# Mutating a minibinder against a UBN2 domain-containing protein

Our target is a UBN2 domain-containing protein from Mesangiospermae.

Target sequence: MFNGLNFSDWCEQIQFHLGVMGLDLSLRVEKLATITDTSNDDEKNIHDAWEKSNRLSLMFMRMSVANNIKFALPHTESAKKFMKFVGERSQTTDKSLAGTLMATLTTMKFDGM

Starting binder sequence: DSSSSKEEEIEILRKLFRMYIKSQEQAEIEVVREHGDDDDADEIIEQIKETFQRIQDQYMSEVAELAKDQ

Nothing here is measured in a lab: the structures are predicted, and each effect is judged by how a model scores the interface.

## Leucine 13 to glutamine

We begin by changing the binder's leucine 13 to glutamine, and this candidate comes out far behind the starting design in the prediction. Leu13 sits on the binder's first helix, against the target's Leu56, Met59 and Phe60. With glutamine there, the model cannot place the binder reliably. A polar amide probably fares badly in this greasy patch, where it gives up water and finds few hydrogen-bond partners. The starting sequence remains our working design.

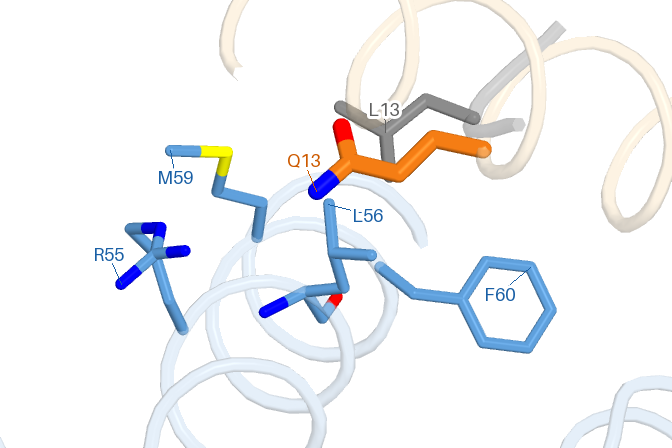
Leucine 13 to glutamine, overlaid on the earlier pose, with the old side chain in gray, the new one in orange and the target's Arg55, Leu56, Met59 and Phe60 in blue. These views use one predicted model apiece and draw its polar contacts as dashes; a bond that most other predictions lack is treated as absent in the text.

## Alanine 27 to arginine

Now take alanine 27 to arginine, further along the same helix. Predicted affinity is higher. The alanine has no lasting contact with the target, whereas the long, positive arginine forms a salt bridge with the target's Asp9. The binder's Ser23 loses its hydrogen bond to the target's His17, but the new charge pair seems to outweigh that. This becomes the working design.

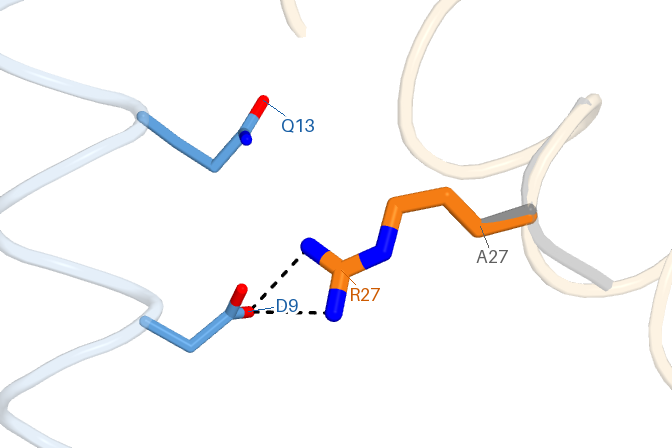
Alanine 27 to arginine near the target's Asp9 and Gln13, with the old binder overlaid on the new pose.

## Glutamate 9 to methionine, tyrosine 20 to glutamine, tyrosine 59 to glutamine

This candidate combines glutamate 9 to methionine, tyrosine 20 to glutamine and tyrosine 59 to glutamine. It is far inferior by the score, with no dependable placement on the target.

Look at what the old side chains do. The binder's Glu9 pairs with the target's Arg55 and rests against Leu56. Its Tyr20 lies against the target's Met1, His17 and Phe60. Its Tyr59, on the second helix, touches the target's Met63 and hydrogen-bonds to that residue's backbone. We remove a charge and two aromatic rings at once, so we cannot divide the blame. We keep none of these mutations.

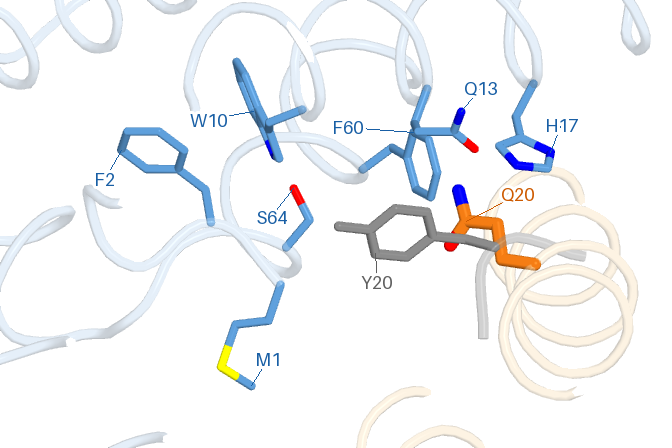
Tyrosine 20 to glutamine, overlaid on the earlier pose, with target residues including Met1, His17 and Phe60.

## Glutamate 9 to methionine, leucine 13 to phenylalanine, phenylalanine 17 to leucine

Here glutamate 9 to methionine comes with leucine 13 to phenylalanine and phenylalanine 17 to leucine. Predicted affinity is much lower, and the binder's position is uncertain. Methionine cannot keep the salt bridge to the target's Arg55. The other mutations stay hydrophobic but move bulk around: position 13 grows beside the target's Met59 and Phe60, while position 17 shrinks beside the target's Phe60, Met63 and Ser64. Lost charge, altered shape or both could be responsible. The working design stands.

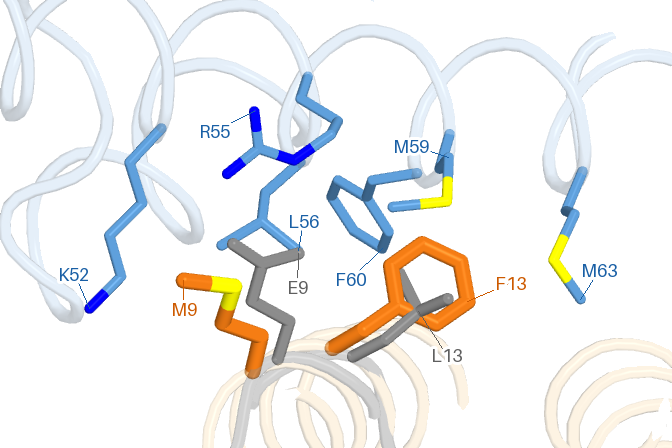
Leucine 13 to phenylalanine and glutamate 9 to methionine, overlaid on the earlier pose, near the target's Arg55, Leu56, Met59 and Phe60.

## Glutamate 9 to alanine

What about glutamate 9 to alanine, on its own? It comes out far behind in the prediction, and the model settles on no convincing complex. Alanine can neither pair with the target's Arg55 nor offer Leu56 as much surface. Since alanine suits a helix well, the lost interactions are the likelier cause. Both methionine candidates also lack this acid, which suggests that the charge matters. We leave glutamate in place.

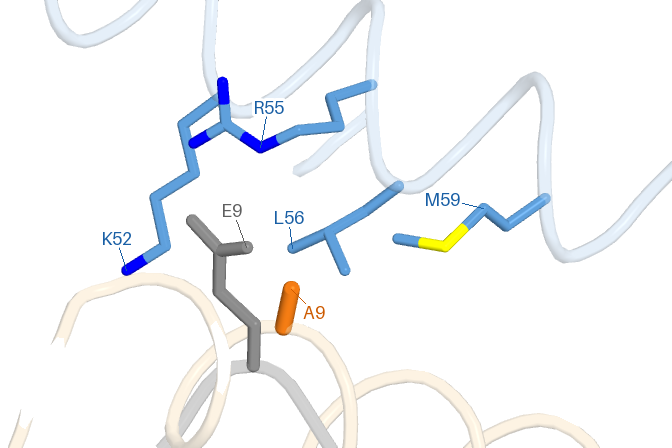
Glutamate 9 to alanine, overlaid on the earlier pose, with the target's Lys52, Arg55, Leu56 and Met59.

## Glutamate 9 to aspartate, alanine 67 to valine

Next we pair glutamate 9 to aspartate with alanine 67 to valine, and the candidate is superior by the score. Aspartate is shorter, yet keeps both the salt bridge to the target's Arg55 and the contact with Leu56. On the second helix, valine just grazes the target's Met59, where alanine has no regular contact.

Neighbours adjust too. The binder's Leu13 regains the target's Leu56, and its Leu66 now meets the target's Met59 and Met63. Closer hydrophobic packing may explain the gain, though we cannot credit either mutation alone. Both enter the working design.

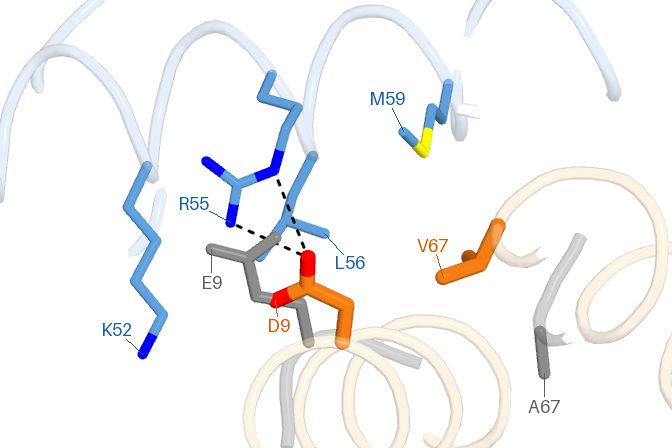
Glutamate 9 to aspartate and alanine 67 to valine, with the target's Lys52, Arg55, Leu56 and Met59.

## Phenylalanine 17 to leucine, glutamate 28 to serine, valine 63 to methionine

With phenylalanine 17 to leucine, glutamate 28 to serine and valine 63 to methionine, predicted affinity is far lower. The binder's Leu17 still touches the target's Phe60 and Met63, and its new Met63 touches the target's Met63, as the valine does. Ser28 skims the target's Leu101, where the glutamate has no consistent partner.

But the binder sits differently. Its Tyr20 picks up the target's Ser64, while its Met19 loses the target's Met21 and its Leu66 loses the target's Met63. Perhaps the reshaped side chains fit less snugly, though the contacts do not fully explain so large a drop. We discard the set.

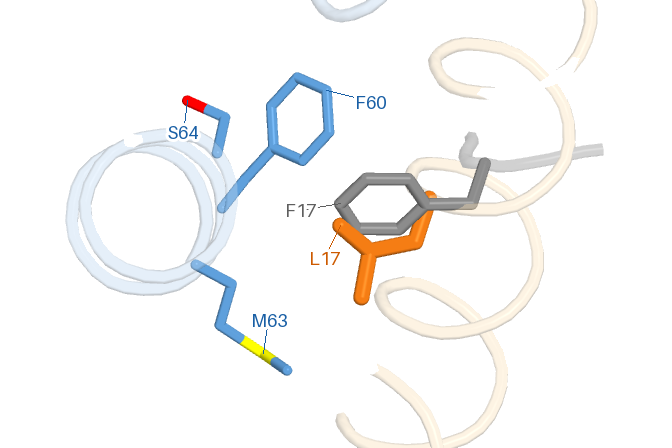
Phenylalanine 17 to leucine beside the target's Phe60, Met63 and Ser64.

## Leucine 16 to histidine, arginine 27 to tyrosine

The candidate carrying leucine 16 to histidine and arginine 27 to tyrosine is far inferior by the score. The binder's Leu16 nestles among the target's His17, Leu18, Met21 and Phe60, a largely nonpolar setting that probably disfavours a polar ring. Tyrosine, meanwhile, lacks the charge to pair with the target's Asp9. No trustworthy pose emerges, and either mutation could contribute. Our working design is unchanged.

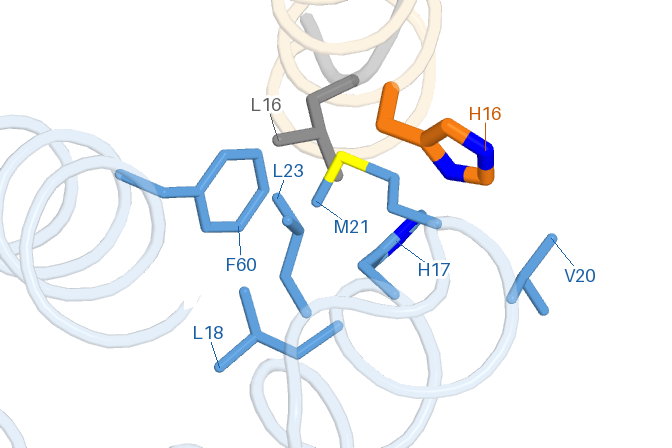
Leucine 16 to histidine among target residues including His17, Leu18, Met21 and Phe60.

## Methionine 19 to aspartate

Changing methionine 19 to aspartate leaves predicted affinity about the same. The methionine lies against the target's His17, Val20 and Met21, and aspartate keeps only a light touch on His17. The binder shifts, and its Phe17 gains the target's Ser64. So a residue can make contacts and still be replaceable, perhaps because it lies at the rim, where a charge can face water. With no clear gain, we keep methionine.

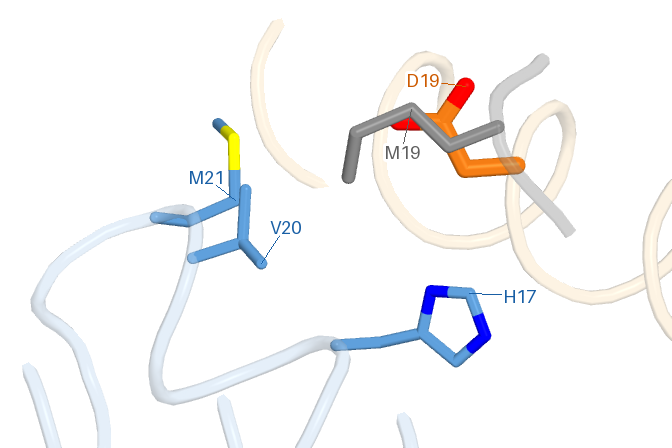
Methionine 19 to aspartate beside the target's His17, Val20 and Met21.

## Leucine 16 to aspartate, arginine 27 to glutamine, glutamate 28 to leucine

Now we try leucine 16 to aspartate, arginine 27 to glutamine and glutamate 28 to leucine. The candidate falls far behind in the prediction and cannot be positioned with confidence. Aspartate would bring a charge into the pocket by the target's Leu18, Met21 and Phe60, which is usually costly. Glutamine gives up the salt bridge to the target's Asp9, while position 28 has no stable contact to lose. Again positions 16 and 27 change together, so we cannot separate their effects. Nothing carries forward.

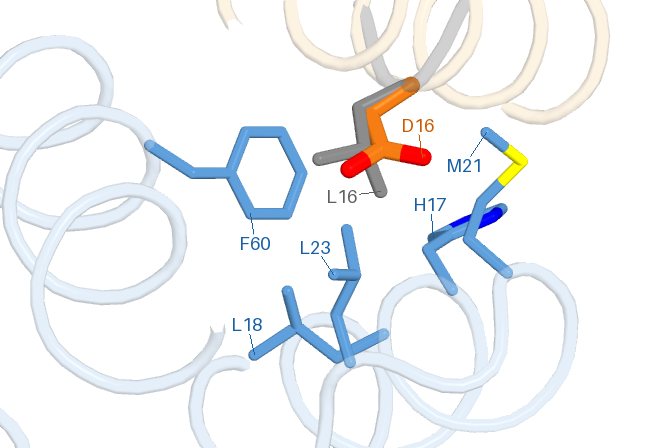
Leucine 16 to aspartate, overlaid on the earlier pose, with target residues including Leu18, Met21 and Phe60.

## Isoleucine 12 to proline, glutamine 24 to lysine, tyrosine 59 to phenylalanine

Combine isoleucine 12 to proline, glutamine 24 to lysine and tyrosine 59 to phenylalanine, and predicted affinity is much lower, with no reliable binding arrangement. The binder's Ile12 leans on the target's Leu56, and proline, which lacks a backbone amide hydrogen, may disrupt the helix there. Lysine adds a charge where Gln24 brushes the target's Gln13. Phenylalanine keeps the ring but drops the hydroxyl that can bond to the backbone of the target's Met63. Proline is a natural suspect, but it is not tested alone. We set this candidate aside.

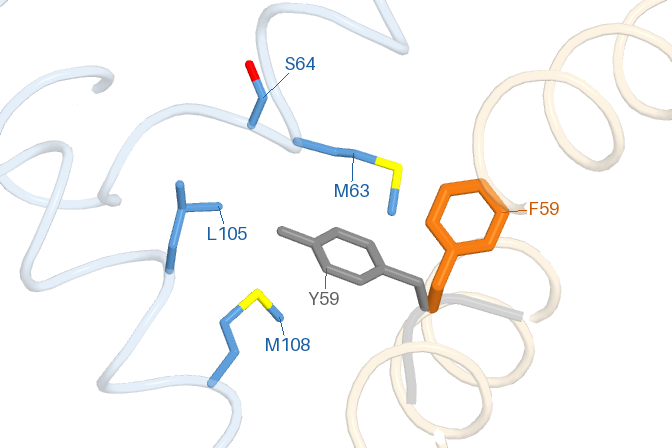
Tyrosine 59 to phenylalanine, overlaid on the earlier pose, with the target's Met63, Ser64, Leu105 and Met108.

## Leucine 66 to phenylalanine

Leucine 66 to phenylalanine, late in the second helix, comes out ahead in the prediction. The leucine touches the target's Met59 and Met63, and the ring keeps these contacts while extending to Arg62. Elsewhere, the binder's Asp9 gains the target's Met59, and its Leu13 loses Leu56. Aromatic rings sit well against methionine and the flat end of arginine, so broader coverage plausibly explains the result. Phe66 joins the working design.

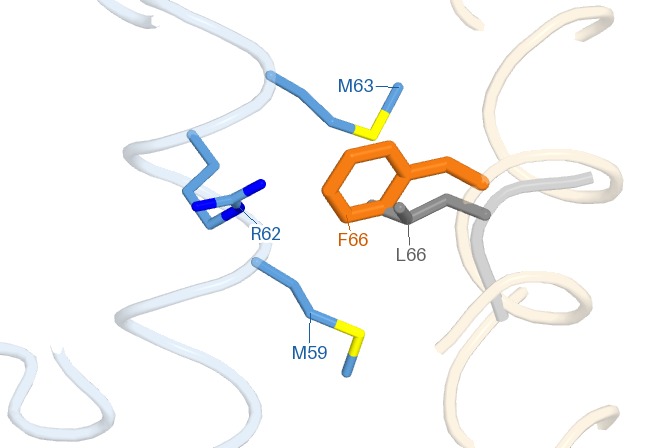
Leucine 66 to phenylalanine beside the target's Met59, Arg62 and Met63.

## Serine 5 to arginine, serine 23 to threonine, isoleucine 44 to leucine

The next candidate has serine 5 to arginine, serine 23 to threonine and isoleucine 44 to leucine. Its predicted affinity is higher. Unlike the serine, Arg5 reaches the target, lying against Arg55 despite their shared positive charge. Thr23 trades the serine's current hydrogen bond to the target's Gln13 for faint contacts with Gln13 and His17. Position 44 stays clear of the target, and the binder's Leu13 recovers the target's Leu56.

Arginines can stack, and the added packing may help, but these mixed changes offer no clear explanation. We carry all three forward without crediting any one.

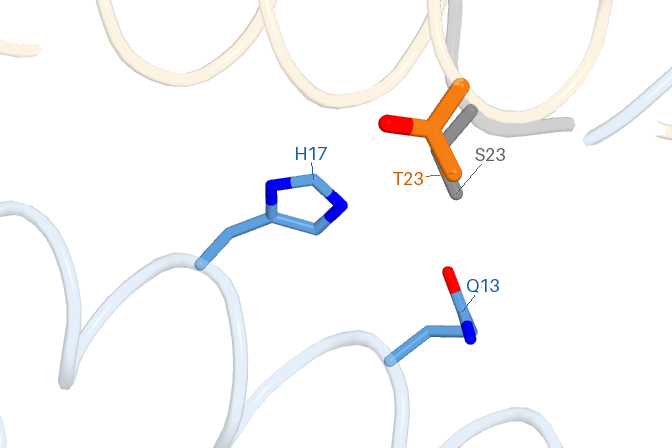
Serine 23 to threonine beside the target's Gln13 and His17.

## Valine 31 to alanine

Valine 31 to alanine is about level with the working design by the score. Neither side chain at this first-helix position engages the target, so trimming it probably leaves the interface alone. We retain valine.

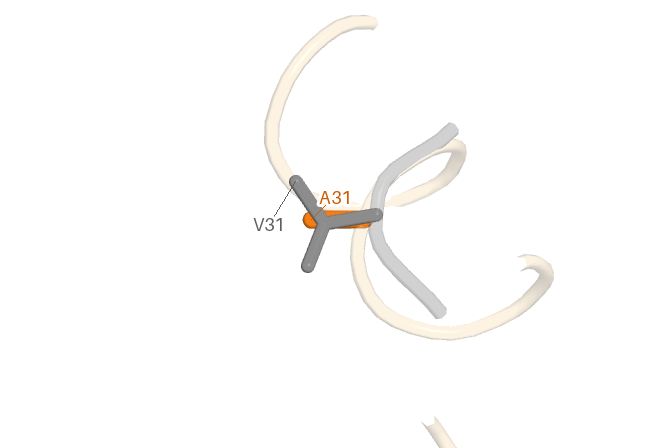
Valine 31 to alanine, with no target residue near enough to be drawn.

## Glutamate 62 to glutamine

For glutamate 62 to glutamine, predicted affinity is essentially unchanged. Both versions of this second-helix residue only brush the target's Met63. The acid has no salt bridge with the target, which may be why its charge is dispensable. Glutamate stays.

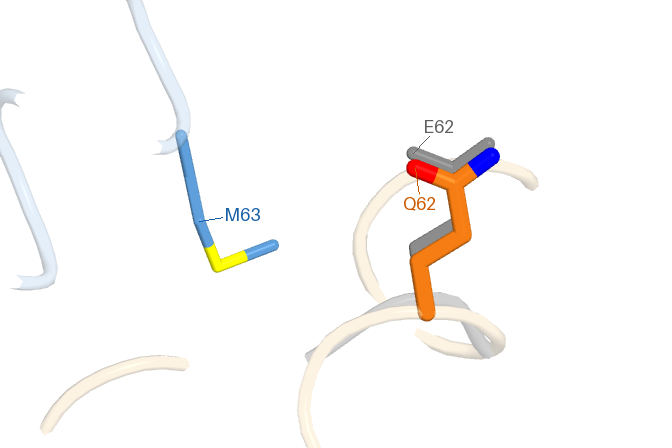
Glutamate 62 to glutamine beside the target's Met63.

## Leucine 13 to phenylalanine, glutamine 56 to proline

Leucine 13 to phenylalanine, together with glutamine 56 to proline, is far inferior by the score, and the model finds no credible pose. A rigid ring may crowd the space that leucine fills against the target's Leu56, Met59 and Phe60. The binder's Gln56 has no persistent target contact, but proline could kink the second helix. Both candidates with Phe13 carry other mutations, so crowding remains a guess. We keep the working design.

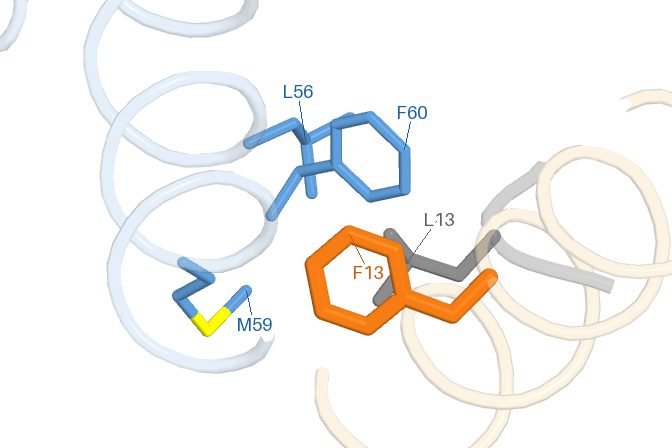
Leucine 13 to phenylalanine beside the target's Leu56, Met59 and Phe60.

## Glutamine 58 to arginine

With glutamine 58 to arginine, the prediction is roughly a tie. The glutamine, on the second helix, lightly touches the target's Met108 and Lys109, while arginine forms a salt bridge with the target's Asp111. A new charge pair evidently need not help, perhaps because water competes for it at this edge of the interface. We stay with glutamine.

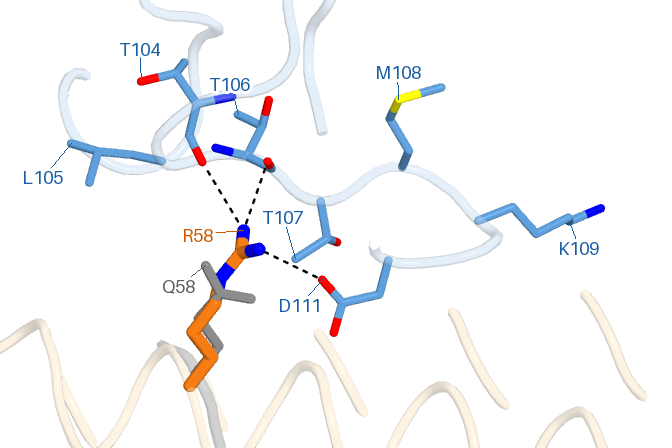
Glutamine 58 to arginine, with target residues including Met108, Lys109 and Asp111.

## What this target wants from a binder

Our best design overall carries Arg5, Asp9, Thr23, Arg27, Leu44, Phe66 and Val67. It comes out far ahead of the start in the prediction, and its interface is modelled with confidence.

Final binder sequence: DSSSRKEEDIEILRKLFRMYIKTQEQREIEVVREHGDDDDADELIEQIKETFQRIQDQYMSEVAEFVKDQ

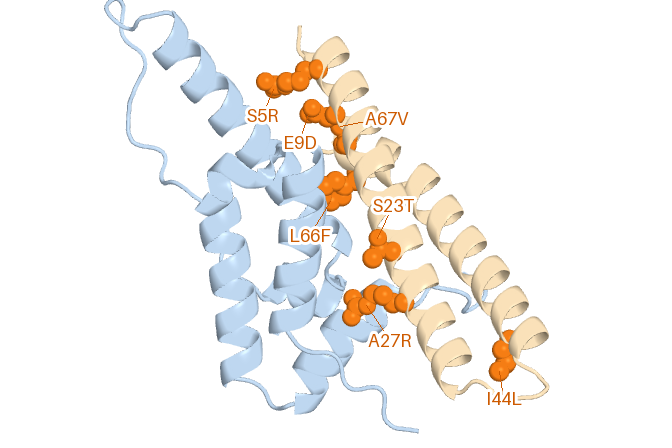
The whole final complex, with the target in pale blue, the binder in pale orange and the side chains that differ from the start as orange spheres.

The predictions favor a hydrophobic centre. The binder's Ile12, Leu13, Leu16, Phe17 and Tyr20 together cover the target's His17, Leu18, Met21, Leu56, Met59, Phe60 and Met63. From the second helix, Tyr59, Val63 and Phe66 surround the target's Met63. Single mutations support leucine at 13 and an aromatic ring at 66, while evidence for the others comes only from combinations.

They also favor a charge pair on either side of that centre: an acid at binder position 9 for the target's Arg55, and arginine at 27 for the target's Asp9. Binder positions 19, 31, 58 and 62 tolerate the mutations tried, without clear benefit.

Finally, they argue against glutamine at binder position 13 and against losing the acid at 9. Less certainly, they discourage polar residues at 16, giving up the rings at 17, 20 and 59, extra bulk at 13, and proline within either helix.